How does an antibody grip a surface where charged and greasy side chains sit side by side? This site on a helix-turn-helix transcriptional regulator from Bifidobacterium mixes acids and arginines with aliphatic and aromatic residues, so a binder must cover nonpolar surface without stranding the charges.

The target: MTAATTGATTTQEWYSRAEAENYLRLKRGALGQMAYQHKGPKFKKVSYRHVLYRRADLDAWIEEQDTQWQR

The starting antibody Fv: VH: EVQLVESGGGLVKPGGSLRLSCAASGFIFLRLSMHWVRQTPEKRLEWVATISPIGKRTYFPDSVKGRFTISRDNAKNSLYLQMNSLRAEDTAVYYCARMGYVDSDGKARAMDVWGQGTTVTVSS VL: DIVMTQTPLSLSVTPGQPASISCKSSQRLLDSDGNDLLNWYLQKPGQSPQLLIYYASNRFSGVPDRFSGSGSGTDFTLKISRVEAEDVGVYYCMQDLQFPYTFGGGTKVEIK

Structure prediction before any mutation:
Amino acid sequence: MTAATTGATTTQEWYSRAEAENYLRLKRGALGQMAYQHKGPKFKKVSYRHVLYRRADLDAWIEEQDTQWQR
Amino acid sequence: EVQLVESGGGLVKPGGSLRLSCAASGFIFLRLSMHWVRQTPEKRLEWVATISPIGKRTYFPDSVKGRFTISRDNAKNSLYLQMNSLRAEDTAVYYCARMGYVDSDGKARAMDVWGQGTTVTVSS
Amino acid sequence: DIVMTQTPLSLSVTPGQPASISCKSSQRLLDSDGNDLLNWYLQKPGQSPQLLIYYASNRFSGVPDRFSGSGSGTDFTLKISRVEAEDVGVYYCMQDLQFPYTFGGGTKVEIK
């Protein structure tokens, strides 16, 4: 429930792949491609074709991409 | 086009507080760390705050540590600087700046885009 | 803290002539990949700073090739091969190797 309630302090804990791509401002299909390449944020496989991303893991992945001031 | 627009500057008495805002547009705000840099009346540039893309890490020089806080609202593409216990030496033009990628390979970062600045004057 | 020392404090240049600005850091600016994390900025009158050079010698997009940066370690130089009227302003070097990030004191360039 991301698009209908995203204006305020509401925090969604679990994201579908499409919701995660929108949250991260990624192109459609980018997270699936990263997962195939063994890259990208952690996810949980909940059934054959369904994965979920925890908000905390999406945030951690973004923070890890910004390594310039960690050198 | 990439833009950063600061606001919230003004005249404040010593010991007062002020909150600066920076509105970002034209780029993916949540992917980049953000900074505040101030320019004194003597035209010296001084870094005053950094915040990581999600806001989990913040950094300050000793001159403002404990008095200033930095925050961001990635849903609103906005950066903030809360300034408390203001002193005369905090008088400056305050710029926000992004830590953008400056090379085609996406490996080099620098403060490549700055706002126009907002003026803070701390005076009796 | 890394102290950044710029010389000269000001420069008055005949149009078309070269200009050279020195920046010295109190310690080496090399990161783990061997890059010198030294940037050059120009602040034109009435404007905010704009990036000219990153990694000591790389021109930022859109910066004319009359600007060049050189040096390594602790000694860095910005050169303008032929100064033009739009090059007037204050030039700053800056290190972003480590917190606190620090700037040089600035070099004012004028046309005479």
């Amino acid at each position: 429930m991301t698009a209908a309630t995203t204006g305020a302090t509401t925090t969604q804990e679990w994201y579908s792949r499409a919701e995660a791509e929108n949250y991260l401002r990624l192109k459609r299909g980018a997270l699936g491609q990263m997962a195939y390449q063994h890259k990208g944020p952690k996810f949980k496989k909940v059934s054959y074709r369904h994965v979920l991303y925890r908000r905390a893991d999406l945030d951690a992945w973004i923070e890890e991409q910004d390594t310039q001031w960690q050198r | 086009e990439v833009q950063l627009v600061e606001s919230g500057g003004g005249l404040v008495k010593p010991g007062g507080s002020l909150r600066l805002s920076c509105a970002a547009s034209g780029f993916i705000f949540l992917r980049l760390s953000m900074h505040w840099v101030r320019q004194t009346p003597e035209k010296r540039l001084e870094w005053v705050a950094t915040i990581s893309p999600i806001g989990k890490r913040t950094y300050f020089p000793d001159s403002v540590k404990g008095r200033f806080t930095i925050s961001r609202d990635n849903a609103k593409n906005s950066l903030y600087l809360q300034m408390n216990s203001l002193r005369a030496e905090d008088t400056a033009v305050y710029y926000c700046a992004r830590m953008g990628y400056v090379d085609s390979d996406g490996k080099a970062r620098a403060m490549d885009v700055w706002g126009q600045g907002t003026t803070v004057t701390v005076s009796s | 803290d890394i102290v950044m020392t710029q010389t000269p404090l000001s420069l008055s240049v005949t149009p078309g002539q070269p200009a050279s600005i020195s920046c010295k850091s109190s310690q080496r600016l090399l990161d783990s990949d061997g890059n010198d994390l030294l940037n050059w900025y120009l602040q034109k009158p009435g404007q905010s700073p704009q990036l000219l050079i990153y990694y000591a010698s790389n021109r930022f997009s859109g910066v004319p090739d009359r600007f060049s940066g050189s040096g390594s370690g602790t000694d860095f130089t910005l050169k303008i091969s032929r100064v033009e009227a739009e090059d007037v302003g204050v030039y700053y070097c800056m290190q972003d190797l480590q917190f606190p990030y620090t700037f040089g004191g600035g070099t004012k360039v004028e046309i005479k």

All structures and binding effects here are computed predictions, not measurements. Numbering is sequential along each chain. Binder residues are labelled heavy or light, and unlabelled ones belong to the target.

## Step 1: heavy 54

Heavy I54F is predicted to make the binder inferior to the starting design. Heavy Ile54, in CDR-H2, rests against helical Asp59, Ile62 and Glu63. The variant has no reliable pose, but a rigid ring may fit poorly here.

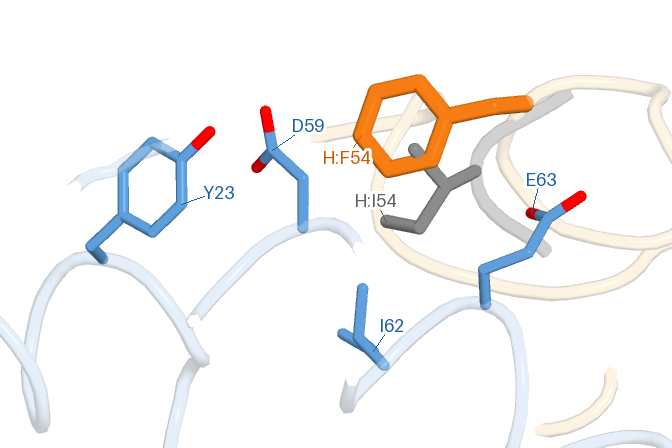
Heavy I54F near Asp59, Ile62 and Glu63, with the old side chain gray, the new one orange and target residues blue. Each close-up shows one of several predicted models, with close polar atoms joined by dashes; a bond that most other predictions lack is treated as absent in the text.

## Step 2: heavy 30

Carrying heavy L30K, the binder is impaired in predicted binding. Heavy Leu30, in CDR-H1, touches Arg25 and Ile62. Lysine's placement is uncertain, but its charge plausibly suits neither a positive neighbor nor a greasy one.

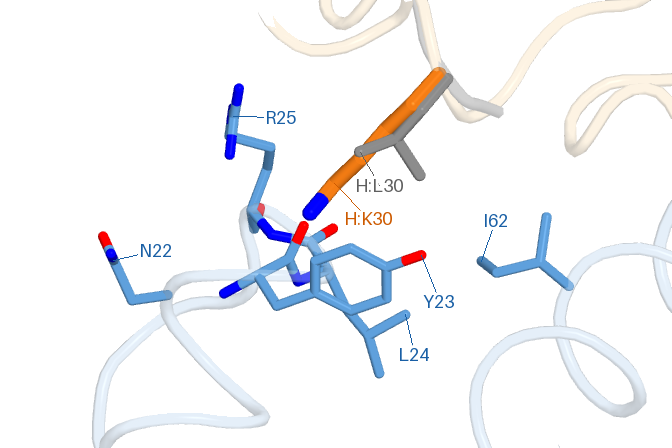
Heavy L30K, overlaid on the earlier pose, near Arg25 and Ile62.

## Step 3: three arginines and a serine

Heavy R31Q+S33I+R57I+R109Q seems to hurt modelled binding badly. Originally, heavy Arg31 hydrogen-bonds to the Leu24 and Arg25 backbone, heavy Ser33 touches Trp69, and heavy Arg57 and heavy Arg109 pair with Glu63 and Asp66, respectively. Losing these polar contacts probably costs, though no clear pose emerges and no single mutation can be blamed.

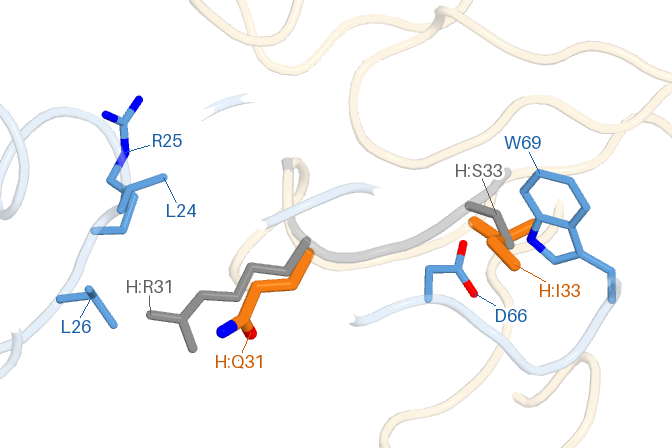
Heavy R31Q+S33I, overlaid on the earlier pose, near Leu24, Arg25 and Trp69.

## Step 4: heavy 55 and 109

Heavy G55R+R109K gives a worse predicted binder. The heavy Gly55 backbone bonds to Glu63, and heavy Arg109 forms its salt bridge with Asp66. Lysine keeps the charge but changes the geometry, while replacing glycine restricts the loop. With the pose unresolved, either could be responsible.

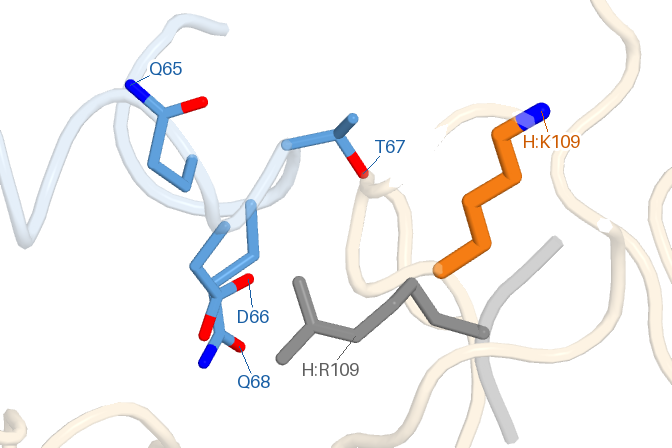
Heavy R109K near Gln65 and Asp66.

## Step 5: three loops

Heavy S33N+Y101F+R109N + light L97M is expected to bind less well than the current lead, still the starting design. Heavy Tyr101 and light Leu97 only graze Gln65 and Arg71, so disturbing the other two positions, at Trp69 and Asp66, seems the likelier cause. No dependable pose confirms this.

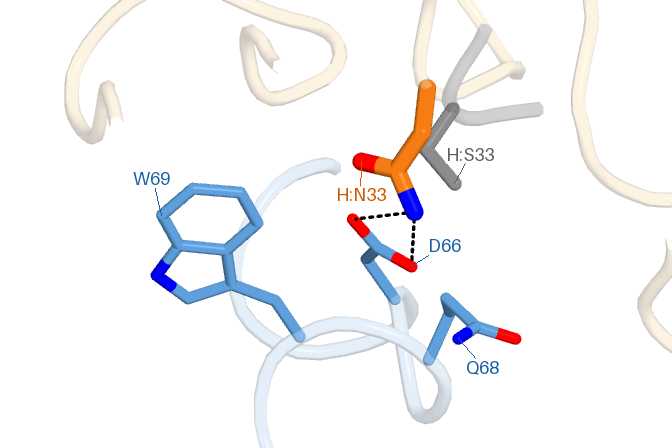
Heavy S33N near Asp66, Gln68 and Trp69.

## Step 6: light 37

Carrying light L37Y, the binder is about unchanged in predicted binding. Tyrosine keeps leucine's packing against Arg71 and adds a hydrogen bond. That gain may be offset as light Asp96 loses its Arg71 salt bridge and heavy Gly55 its Glu63 bond. The mutation is set aside.

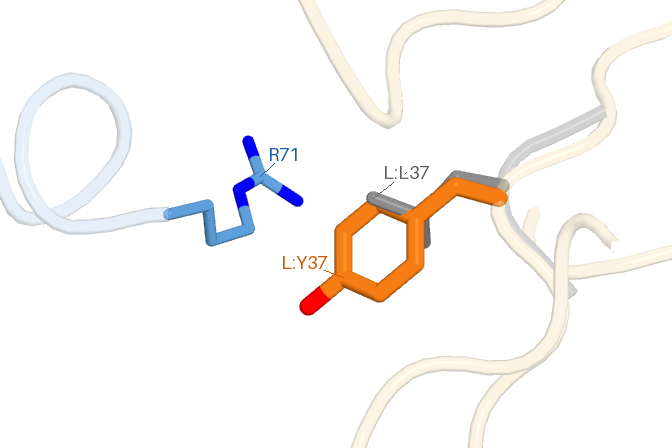
Light L37Y beside Arg71.

## Step 7: heavy 54 again

Heavy I54M seems to help modelled binding and enters the current lead. Methionine keeps isoleucine's contacts and also reaches Tyr23, probably because its unbranched chain can bend along the surface. Heavy Lys56 gains a salt bridge with Asp59, though it nears positive Arg55, and heavy Leu30 leaves Ile62.

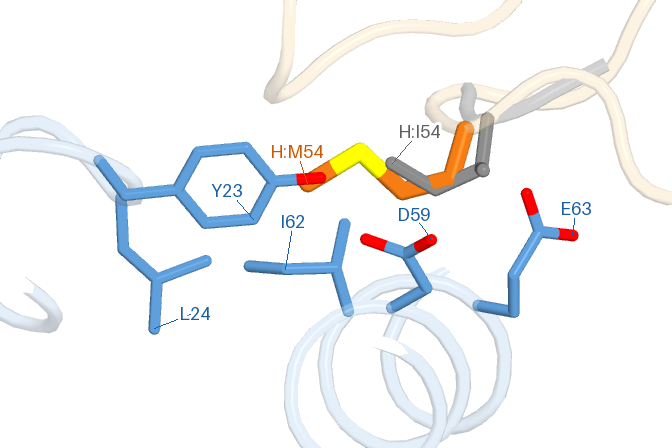
Heavy I54M near Tyr23, Asp59, Ile62 and Glu63.

## Step 8: around Gln68 and Trp69

Heavy T50L+Y59L+M99N + light Y101R gives a better predicted binder, and all four carry forward. Heavy Leu50 packs against Trp69 where threonine only brushed Gln68, and heavy Leu59 preserves tyrosine's Trp69 contact. Heavy Asn99 trades Gln68 packing for a hydrogen bond to Asp66. Light Arg101 turns a faint Gln68 contact into a hydrogen bond, despite nearby Arg71.

Heavy Ser33 and heavy Arg57 also gain hydrogen bonds to Trp69, while a few other contacts lapse. Matching greasy with greasy and polar with polar plausibly helps, but the credit belongs to the group.

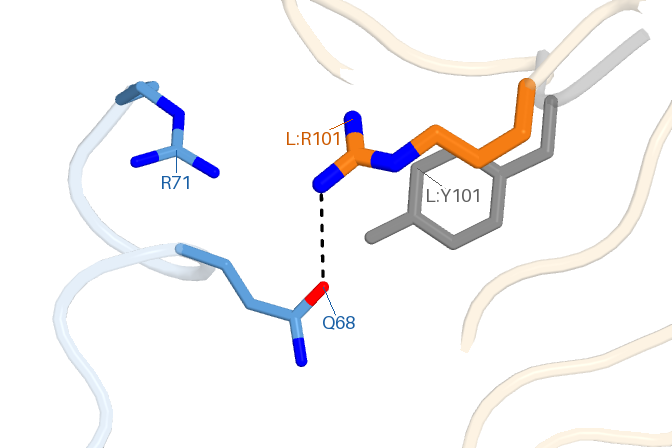
Light Y101R near Gln68 and Arg71.

## Step 9: heavy 57 and 109

Heavy R57F+R109M is predicted to make the binder far inferior to the current lead. Heavy Arg57 bonds to the Trp69 backbone, while heavy Arg109 engages Asp66 and the Gln65 backbone. The new pose is uncertain, but neither replacement side chain can donate those bonds.

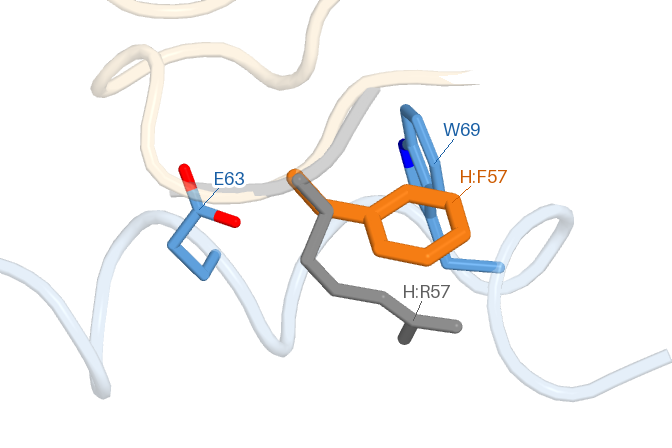
Heavy R57F, overlaid on the earlier pose, near Glu63 and Trp69.

## Step 10: two tyrosines

With heavy R31Y + light L97Y, computed binding is impaired. Heavy Tyr31 gains packing against Trp61, Ile62 and Gln65 and keeps the Leu24 backbone bond, but drops the one to Arg25. Heavy Lys56 also loses Asp59, and light Tyr97 still only skims Arg71. The added packing apparently fails to repay the polar losses.

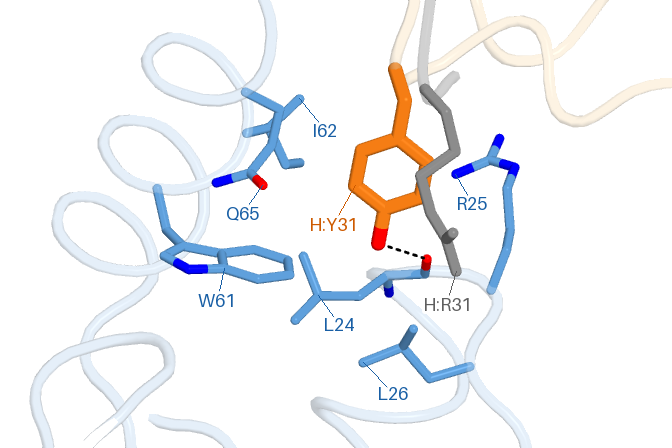
Heavy R31Y near Leu24, Arg25, Trp61, Ile62 and Gln65.

## Step 11: heavy 28

Heavy I28T seems to hurt predicted binding severely. Isoleucine lies against Arg25, which the smaller threonine hardly reaches. Heavy Leu30 and heavy Arg31 lose Arg25 too, suggesting that this one nonpolar contact steadies its CDR-H1 neighbors.

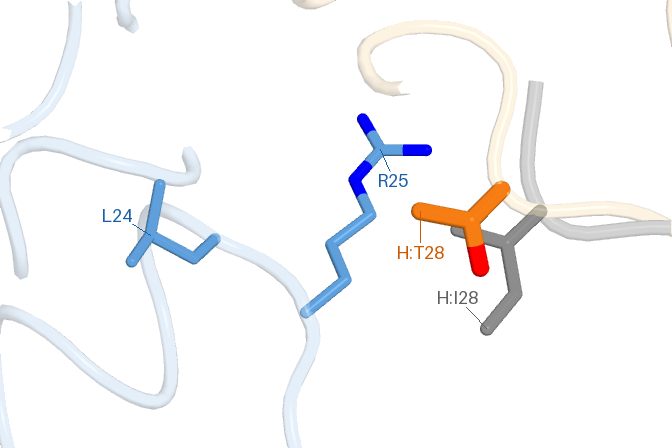
Heavy I28T near Leu24 and Arg25.

## Step 12: heavy 57 alone

Heavy R57I gives a far worse predicted binder. Isoleucine still touches Trp69 but cannot bond to its backbone, and heavy Ser33 loses its Trp69 bond as well. Packing alone appears insufficient here.

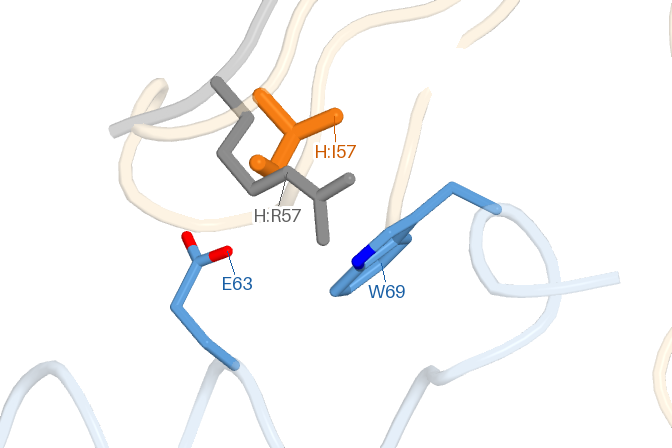
Heavy R57I near Glu63 and Trp69.

## Step 13: across the interface

Heavy L30Y+R31S+N99H + light L37D is expected to leave binding far below the current lead's. Heavy Tyr30 swaps Leu24 and Arg25 for Tyr23 and Ile62, heavy Ser31 loses arginine's backbone bonds, and heavy His99 turns from Asp66 to Gln68. Light Asp37 replaces Arg71 packing with a salt bridge. The pose shifts, breaking the bonds from heavy Lys56 to Asp59 and heavy Arg57 to Trp69, so the losses presumably dominate.

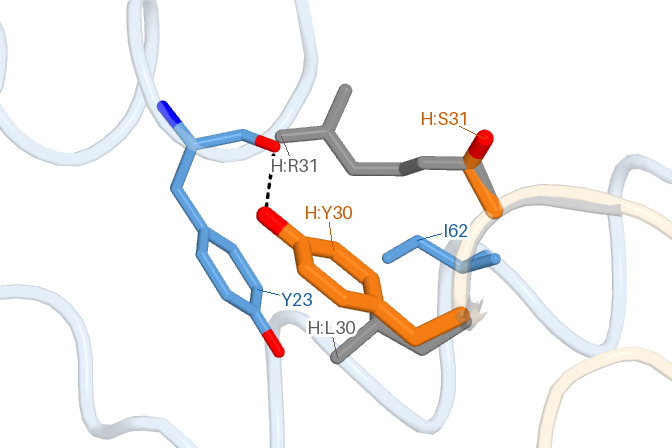
Heavy L30Y+R31S near Tyr23 and Ile62, with the old binder overlaid on the new pose.

## Step 14: light 31 and 37

Carrying light D31N+L37Y, the binder improves in predicted binding and becomes the current lead. Light Asn31 just reaches Arg71, where aspartate had no steady contact, and light Tyr37 lies against Arg71 as leucine did. These contacts do not explain the gain. Light L37Y alone was neutral earlier, but in a different background, so neither mutation earns sole credit.

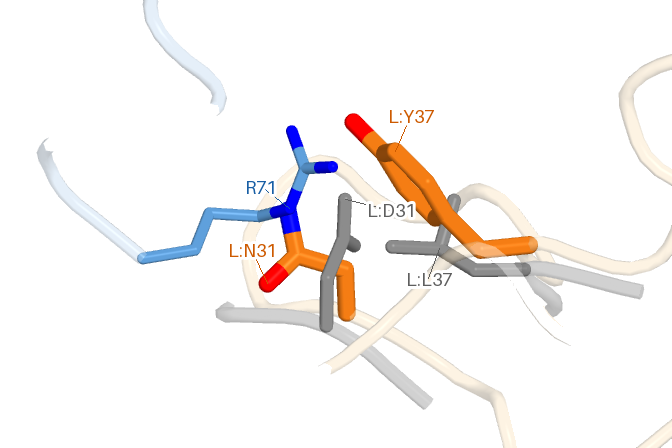
Light D31N+L37Y beside Arg71.

## Step 15: heavy 50

Heavy L50K seems to hurt computed binding. Lysine retains Trp69 packing and adds an Asp66 salt bridge and a Gln68 backbone bond, yet heavy Ser33 and heavy Arg57 lose their Trp69 bonds. That loss, or the cost of burying a charge, may outweigh the additions.

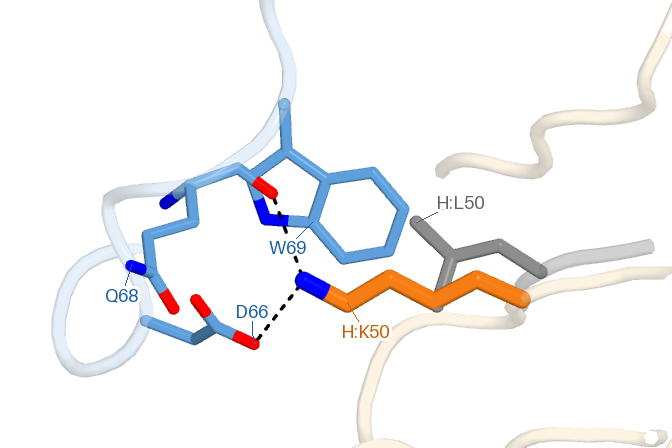
Heavy L50K near Asp66, Gln68 and Trp69.

## Step 16: heavy 57 and 101

Heavy R57F+Y101M gives a far worse predicted binder, with no trustworthy pose. Heavy Tyr101 only brushes Gln65, so suspicion falls on losing the bond from heavy Arg57 to Trp69, consistent with step 12.

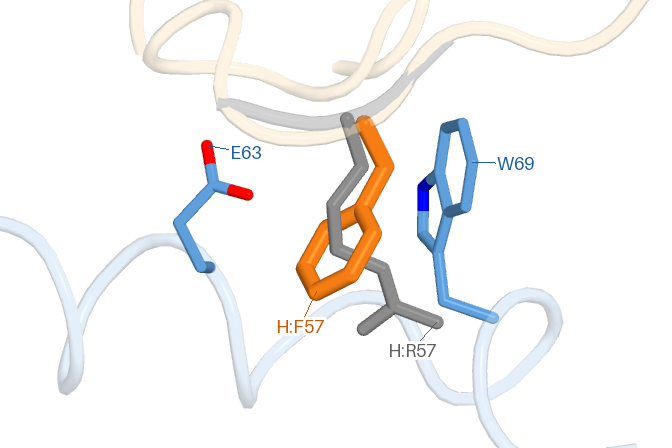
Heavy R57F, overlaid on the earlier pose, near Glu63 and Trp69.

## Step 17: tyrosine at heavy 54

Heavy M54Y is predicted to make the binder far inferior to the current lead. Methionine fits among Tyr23, Asp59, Ile62 and Glu63, whereas the variant cannot be placed reliably. As with phenylalanine, the ring is probably too bulky or rigid.

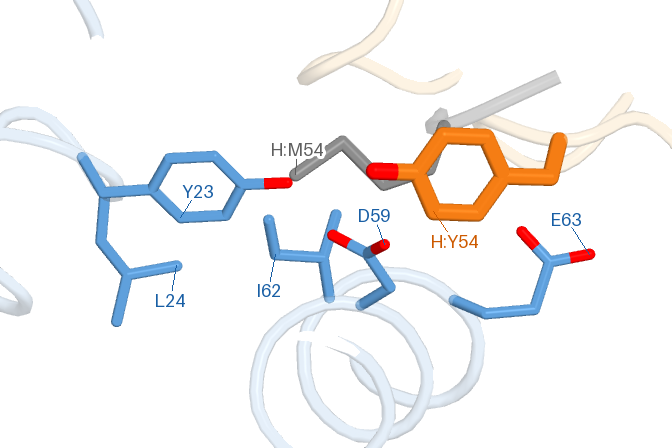
Heavy M54Y near Tyr23, Asp59, Ile62 and Glu63.

## What this target wants

The best design comes from step 14 and carries heavy T50L+I54M+Y59L+M99N + light D31N+L37Y+Y101R. Its predicted binding is far better than the start's, with moderate confidence in the interface.

Its sequence: VH: EVQLVESGGGLVKPGGSLRLSCAASGFIFLRLSMHWVRQTPEKRLEWVALISPMGKRTLFPDSVKGRFTISRDNAKNSLYLQMNSLRAEDTAVYYCARNGYVDSDGKARAMDVWGQGTTVTVSS VL: DIVMTQTPLSLSVTPGQPASISCKSSQRLLNSDGNDYLNWYLQKPGQSPQLLIYYASNRFSGVPDRFSGSGSGTDFTLKISRVEAEDVGVYYCMQDLQFPRTFGGGTKVEIK

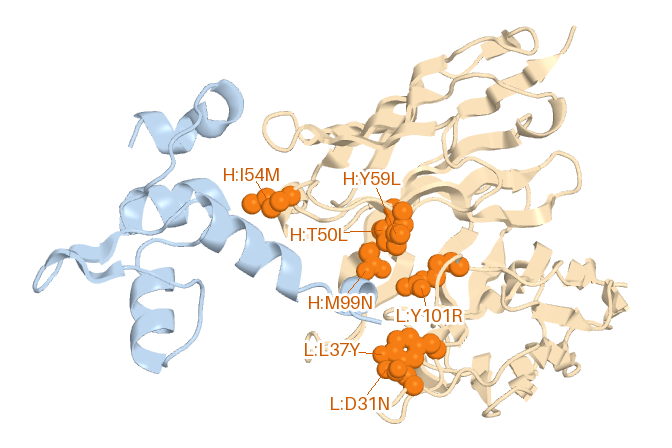
The final complex, with the target pale blue, the binder pale orange and mutated side chains as orange spheres.

The predictions favor nonpolar, nonaromatic side chains at three patches: heavy Ile28 and heavy Leu30 against Arg25, flexible heavy Met54 by Tyr23 and Ile62, and heavy Leu50 and heavy Leu59 on Trp69.

Around these, they favor specific polar partners. Heavy Arg57 bonding to the Trp69 backbone has the clearest support. Heavy Arg31 at the Leu24 and Arg25 backbone, heavy Arg109 at Asp66 and light Arg101 at Gln68 also look useful, though they were changed only in groups. Near Arg71, light Asn31 and light Tyr37 are favored as a pair.

The predictions disfavor aromatic rings at heavy 54, lysine at heavy 30 or 50, threonine at heavy 28 and nonpolar replacements for heavy Arg57. Even a new salt bridge or extra packing can be a poor trade when existing bonds to the target's backbone are lost.